# Tuning a minibinder against an NAD(P)H-dependent oxidoreductase

The target is an NAD(P)H-dependent oxidoreductase from Actinomycetes.

Target sequence: MTRLHVISAATRPTSSGRPLARWVTEQARAHGGFEVTPVDLAEIALPFLDEPEYASTGNYAHQHTRDWSALVDSADAFLFVLPMYNGGFSAPFKNAIDFLYNEWKGKAVGLVSYSAGPTGGVPAAEMLLPVLTRLGMLPAERSVAIPGIPKLIGPEGLEAPEALVGDLAGVLEDVAALAAQCAAESVTV

Starting binder: QDYVDIRVEGNSFTLRLSLLGKDFEFEYEGKGRANMHQKLQKVYQKLAKYLGWDIENDNENGFVDVEFTEADLEALIAELRALFAEPDDQ

Backbone model:
Amino acid sequence: MTRLHVISAATRPTSSGRPLARWVTEQARAHGGFEVTPVDLAEIALPFLDEPEYASTGNYAHQHTRDWSALVDSADAFLFVLPMYNGGFSAPFKNAIDFLYNEWKGKAVGLVSYSAGPTGGVPAAEMLLPVLTRLGMLPAERSVAIPGIPKLIGPEGLEAPEALVGDLAGVLEDVAALAAQCAAESVTV
Amino acid sequence: QDYVDIRVEGNSFTLRLSLLGKDFEFEYEGKGRANMHQKLQKVYQKLAKYLGWDIENDNENGFVDVEFTEADLEALIAELRALFAEPDDQ
Repeated sequence: MTRLHVISAATRPTSSGRPLARWVTEQARAHGGFEVTPVDLAEIALPFLDEPEYASTGNYAHQHTRDWSALVDSADAFLFVLPMYNGGFSAPFKNAIDFLYNEWKGKAVGLVSYSAGPTGGVPAAEMLLPVLTRLGMLPAERSVAIPGIPKLIGPEGLEAPEALVGDLAGVLEDVAALAAQCAAESVTV
Repeated sequence: QDYVDIRVEGNSFTLRLSLLGKDFEFEYEGKGRANMHQKLQKVYQKLAKYLGWDIENDNENGFVDVEFTEADLEALIAELRALFAEPDDQ
């Protein structure tokens, strides 16, 4: 079982990201082969980065950092569910990433972005990729972007069409393959 | 139910639309990431033009629910077909 965290990166109270992340969690569980933990950054509620030492040292002074570190470290892989704000990914998300360093390395990550308009958050997801690569994460080759997301939000949550189900399954396949590859590469001949 | 999705894969993407009961799919295979993003920018402009979606307020919660007609859809699809038939810069 791959330990997969589905991180909902939006912290605004009215975010479409929560119903989307809930649906993503349900799909990941139904896909099989994942032990899925949903993570809501609004509930994690990190302050602005306040660690006195560099994250690379692993010497965390604050309990909120140690708790975040333990949560992130417990994952083998991630799905990031992220909004676009002003053409980029959100500041709380960058802050959460910046709190840690070694905990991210070597882990597979799939991206699901969204927006109310035509981009589906593609520019935000693309802006995030060099950050993830710098951390030594392994981005899935496929990613999903959802334009016009308010049209998919009903009273029972996200009303996902079959095509979207299939596209997410593809991201999950990529994430599973990368996670399996990382485990195999830790064993030398 | 009306929807649009974009699946990005490497330097390529697939655009899917289900609008007014009709389904469409467009595939783009790019030589590089910059080529892919140039093509995507043109896709965004066409979606904004015909669906009334707002590029400048393209965030997670903006409302852009403007009614569009079958004629708008026909024009959108014609422009997308032309766009995806264009060769990349050399």

All structures and binding outcomes here are computed predictions, with no experiment behind them.

## The loops, helix and N-terminus

Step 1 is binder edit D65→L, and predicted binding is diminished, so the starting design remains the incumbent. In this loop, D65 forms a salt bridge with target K151, whereas leucine finds no lasting partner. Binder E60 gains a backbone hydrogen bond to target M84, apparently without making up for the swap.

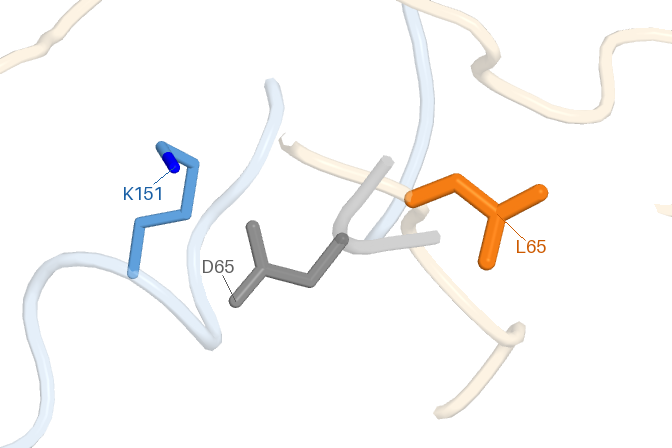
D65→L near target K151, with the old side chain in gray, the new one in orange and target residues in blue. Here and below, any dashes link polar atoms that lie close in one sampled model; the text counts only contacts that most of the models share.

In step 2, the I55→V variant shows essentially unchanged predicted binding and is set aside. The smaller loop side chain still rests against target P118. Elsewhere, binder N61 loses a hydrogen bond to target T14 and binder D65 its salt bridge, at no evident cost.

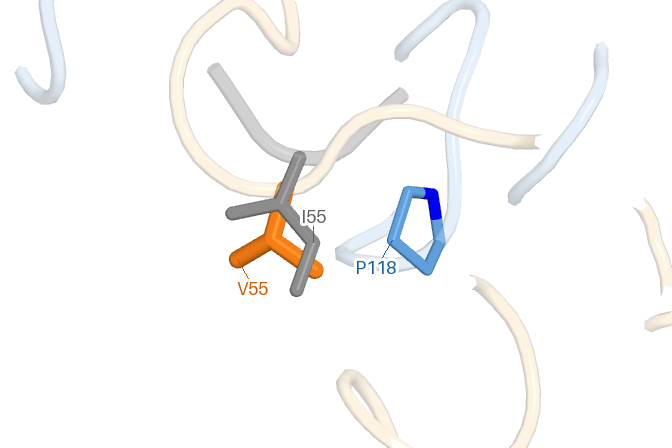
I55→V beside target P118.

Step 3 pairs R33→Y with E60→W, and the computed outcome is strongly negative for binding. In the incumbent, helix residue R33 pairs with target E126. Loop residue E60 forms a salt bridge with target R12 and hydrogen bonds with target S15, Y85 and Y114.

The variant cannot be placed reliably on the target, so its contacts are unknown. A bulky tryptophan plausibly fits poorly where a carboxylate is surrounded by hydrogen bond donors, but either edit could be responsible. Both are dropped.

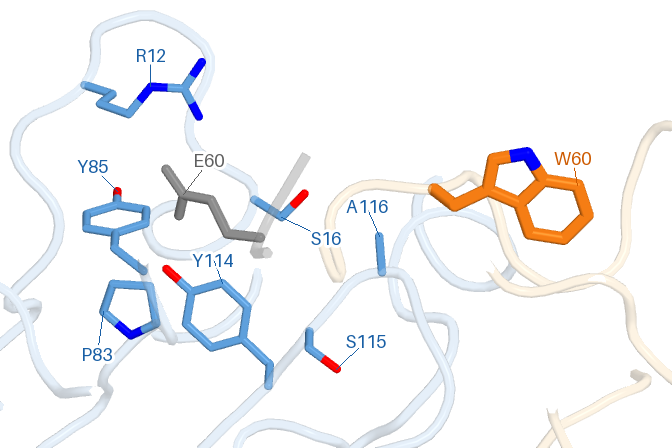
E60→W, overlaid on the incumbent's pose, among target R12, S16, P83, Y85 and Y114.

Step 4 makes Q1→T at the N-terminus, and predicted binding is preserved. Glutamine lies against target L152 and hydrogen bonds to the backbone of target E159, while the shorter threonine only grazes that patch. Binder N61 also loses its hydrogen bonds to target T14. These contacts seem dispensable, and the incumbent stays.

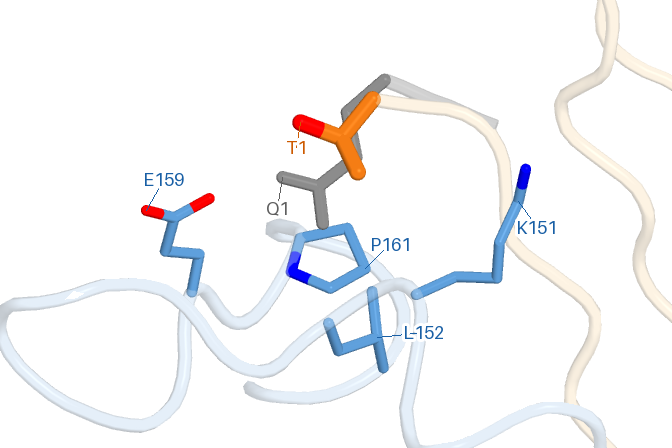
Q1→T near target K151, L152, E159 and P161.

In step 5, the D65→N variant shows much the same modelled binding and is not adopted. Its contacts change as they do with leucine: the salt bridge to target K151 goes, and binder E60 gains the backbone bond to target M84. Losing the bridge therefore cannot alone explain step 1. More likely, this position prefers a polar side chain, for solvation or loop shape.

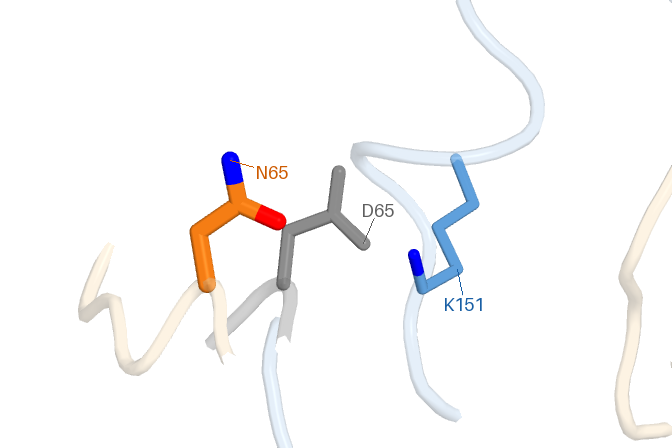
D65→N near target K151.

Step 6 sets I55→L against the incumbent, and the computed outcome is positive for binding, so L55 is carried forward. Both isomers lean on target P118, and the only other change is a lost hydrogen bond from binder N61 to target T14. The contacts do not explain the gain, though leucine may suit this loop better than β-branched isoleucine or valine.

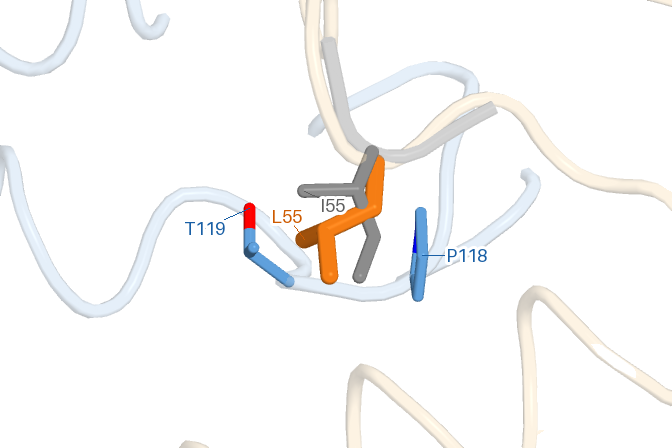
I55→L beside target P118 and T119.

Step 7 is W53→F, and predicted binding is greatly diminished, so tryptophan stays. From its loop, W53 spans target G117, P118, P147 and G148. Phenylalanine keeps the rest of that footprint but no longer reaches P147. Glycine and proline offer a surface that suits a broad, flat ring, and the full indole appears necessary to cover it.

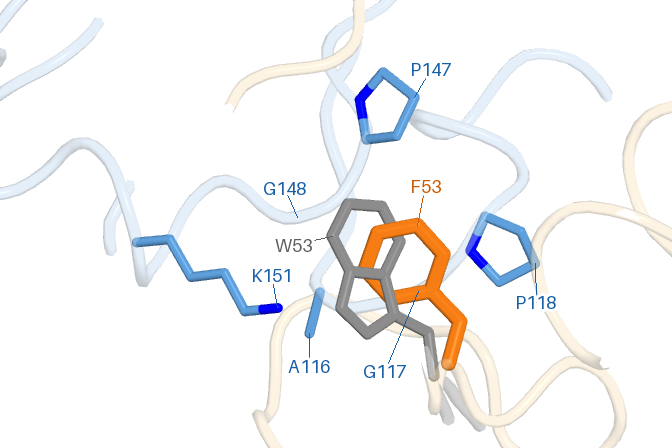
W53→F among target G117, P118, P147 and G148.

## The strands and the loop around position 61

In step 8, the variant with R7→V and N61→D shows better predicted binding and becomes the incumbent. Position 7 lies on the binder's first strand, which pairs with the target backbone at S143 and A145. Valine, a good strand former, gives up arginine's salt bridge with target D167 but touches both D167 and target R142.

In the loop, N61 only brushes the target, whereas D61 forms a salt bridge with target R12. Binder D5, R16 and N59 also gain contacts. Both edits make chemical sense, and their shares of the improvement cannot be separated.

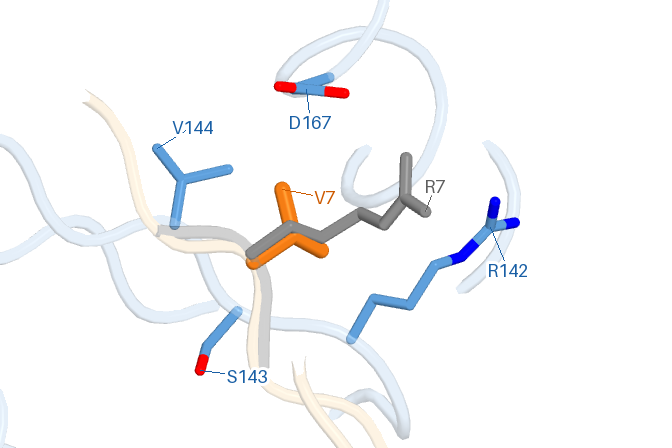
R7→V beside target R142, S143, V144 and D167.

Step 9 tries D5→I on the same strand, and the computed result is positive for binding, making this the new incumbent. Aspartate touches target L164 but holds a negative charge close to target D167. Isoleucine sits against target A163 and L164, and binder V8 now reaches target V122. The gain plausibly comes from relieving repulsion while giving a nonpolar patch a matching partner.

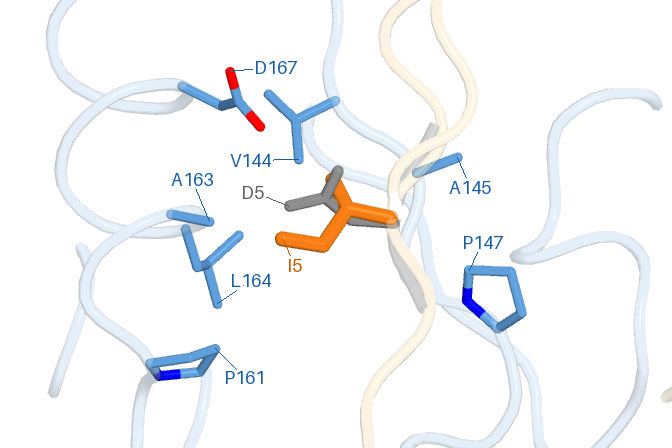
D5→I near target A163, L164 and D167.

Step 10 combines V7→A with F63→D; predicted binding is preserved, and neither edit is kept. Alanine still meets target D167 but loses target R142. In the loop, aspartate abandons phenylalanine's contacts with target A116, P150 and K151, and elsewhere binder V8 leaves target V122.

New contacts may compensate. Binder W53 reaches target K151, binder V64 meets target P150, and binder G10 makes a backbone hydrogen bond with target E141.

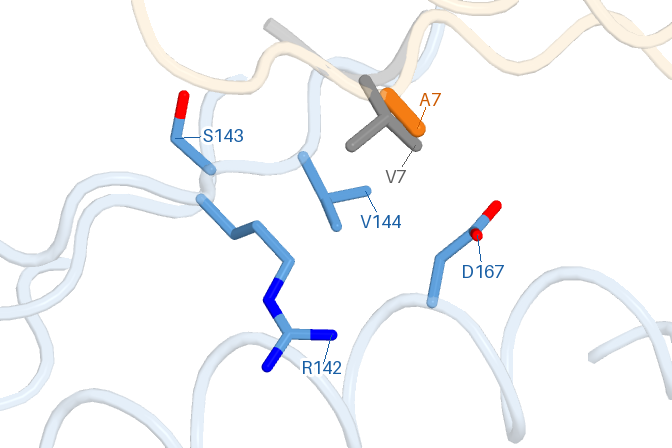
V7→A beside target R142, S143, V144 and D167.

In step 11, the R16→E variant shows about the same predicted binding, and R16 stays. On the second strand, this edit replaces a salt bridge to target D167 with a like charge nearby. That even a reversal is tolerated suggests the pair contributes little, perhaps because water screens it.

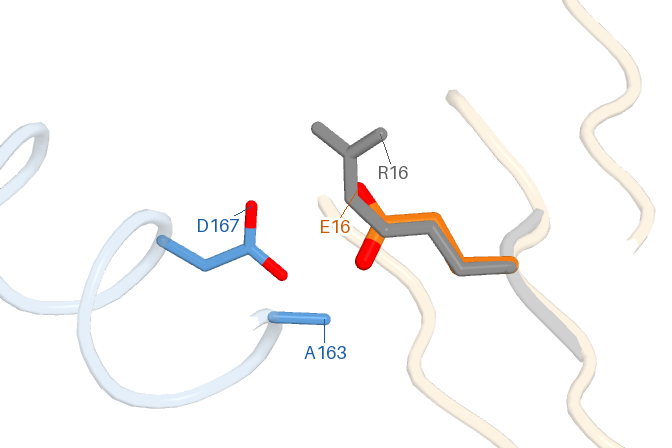
R16→E near target A163 and D167.

Step 12 compares E9→D with the incumbent, and the computed outcome is flat for binding. At the end of the first strand, glutamate lies against target E141 and R142. The shorter aspartate keeps the R142 contact but has its charge near E141. Binder G10 gains a backbone bond to E141 and binder W53 touches target K151, possibly evening things out. E9 is retained.

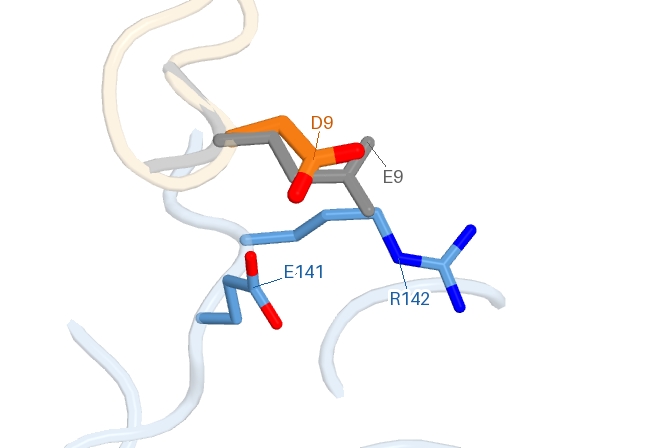
E9→D beside target E141 and R142.

## Around the target's proline patches and Y85

Step 13 makes the loop edits D54→S and F63→R; predicted binding is preserved, and the incumbent stands. Position 54 only skims target G117 and P118 with either side chain. Arginine at 63 holds no stable contact, but binder W53 reaches target K151, while binder V64 meets target P150 and hydrogen bonds to K151 through its backbone. Other residues again seem to cover for the missing ring.

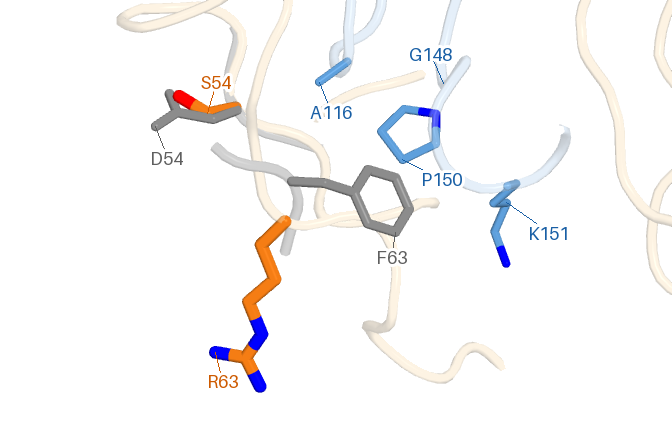
F63→R and D54→S, with target A116, G148, P150 and K151.

In step 14, the variant with I5→R and W53→T shows far poorer predicted binding and is discarded. Arginine keeps the contacts with target A163 and L164 and adds a salt bridge to target D167, against which binder R16 no longer packs. Threonine touches target G117 and P118 but loses target P147 and G148. Given step 7, removing the indole is the likelier cause, although arginine's effect is not isolated.

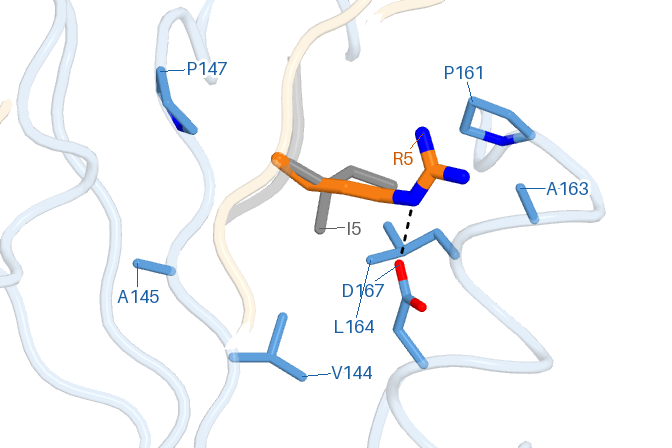
I5→R near target A163, L164 and D167.

Step 15 puts V4→L on the first strand, and the computed effect on binding is flat. Either side chain rests on target P147, so the extra carbon seems to add little. New contacts from binder Y44 to target P123 and from binder W53 to target K151 bring no clear benefit, and V4 stays.

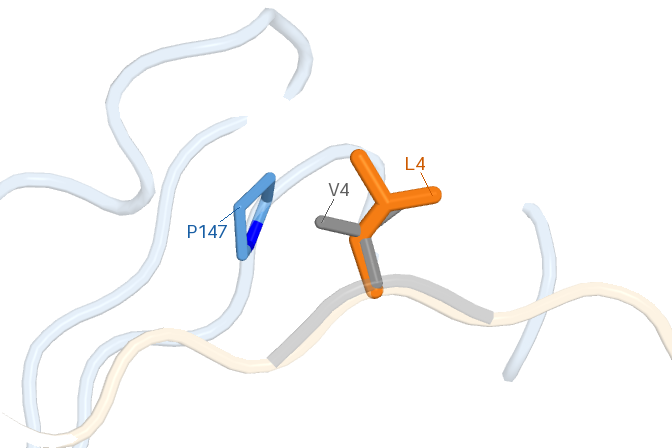
V4→L beside target P147.

Step 16 is the loop edit N59→L, which preserves predicted binding and is not taken up. Leucine trades asparagine's hydrogen bond to the backbone of target N86 for contact with target Y85. The main-chain bond to target A116 survives, which may explain the tolerance. Nearby, binder D58 loses its contact with target P118, and binder E60 its backbone bond to target M84.

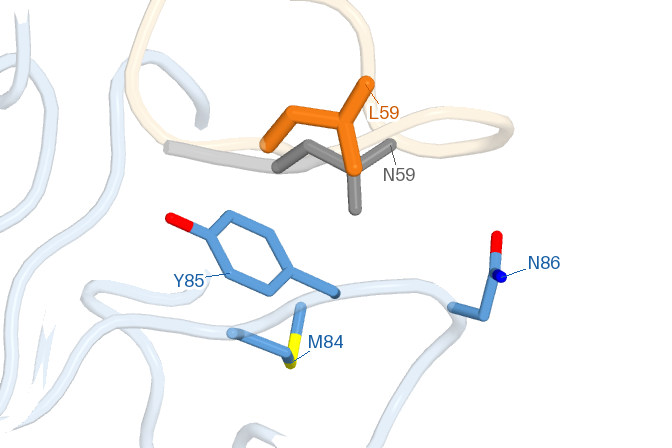
N59→L beside target M84, Y85 and N86.

In step 17, the variant with F63→D alone shows essentially unchanged modelled binding, and F63 stays. Aspartate leaves target A116, P150 and K151, while binder W53 and V64 pick up the same contacts as in step 13. With no accompanying edit, this is the clearest sign that the phenyl ring is replaceable despite its contacts.

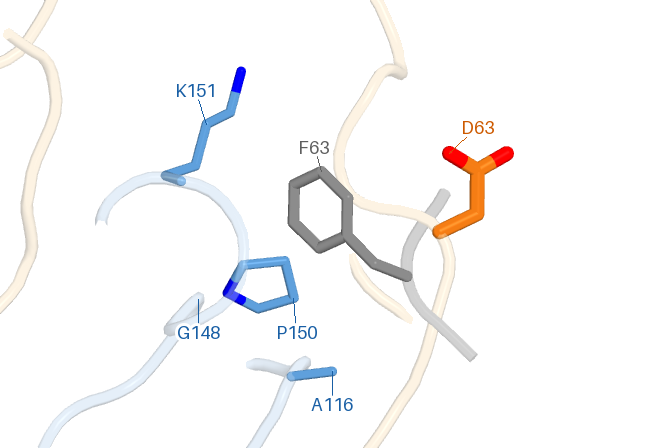
F63→D near target A116, G148, P150 and K151.

Step 18 tests I5→K with W53→K, and the computed outcome is strongly negative for binding, so both are dropped. K5 gains a salt bridge with target D167 but loses target L164. K53 keeps none of tryptophan's contacts, and binder Y3, V7 and R16 lose some packing too. The edits are confounded, but every variant lacking W53 fares far worse, and a new salt bridge does not rescue this one.

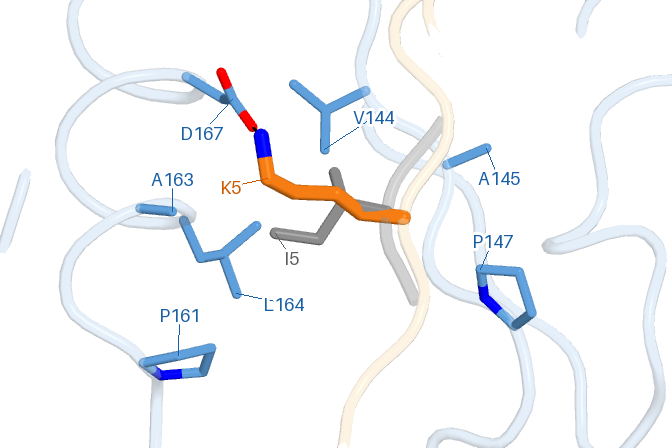
I5→K near target A163, L164 and D167.

## The whole interface

The best design is the incumbent from step 9, carrying D5→I, R7→V, I55→L and N61→D. Its predicted binding is far better than that of the start.

Final binder: QDYVIIVVEGNSFTLRLSLLGKDFEFEYEGKGRANMHQKLQKVYQKLAKYLGWDLENDNEDGFVDVEFTEADLEALIAELRALFAEPDDQ

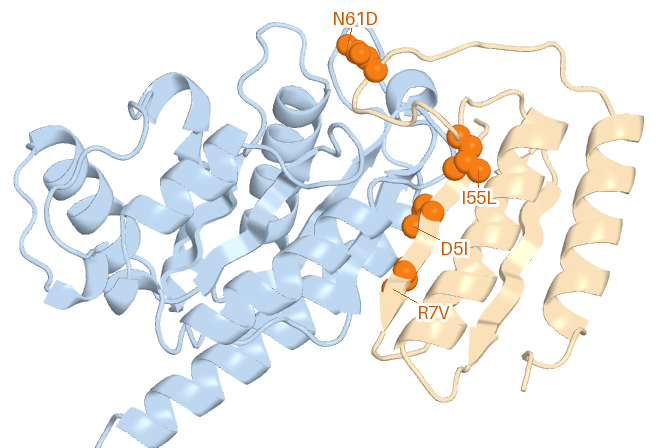
The final complex, with the target in pale blue, the binder in pale orange and the side chains that differ from the start as orange spheres.

The predictions favor tryptophan at binder position 53, spanning target P118 and P147, with leucine at 55. Along the paired strand they favor a hydrophobic residue such as isoleucine at 5, facing target A163 and L164. Valine at 7 and aspartate at 61, the latter facing target R12, are supported as a pair.

Binder E60, in its polar site, and R33, opposite target E126, are best kept, though they are only tested together. Binder D58 hydrogen bonds extensively around target S115 to T119, but is never varied. Binder positions 1, 4, 9, 16, 54, 59 and 63 tolerate the substitutions tried.

The predictions argue against replacing W53, even with phenylalanine, and against combining aromatics at 33 and 60. They also disfavor aspartate at 5, close to target D167, and leucine at 65, where a polar side chain serves with or without a charge.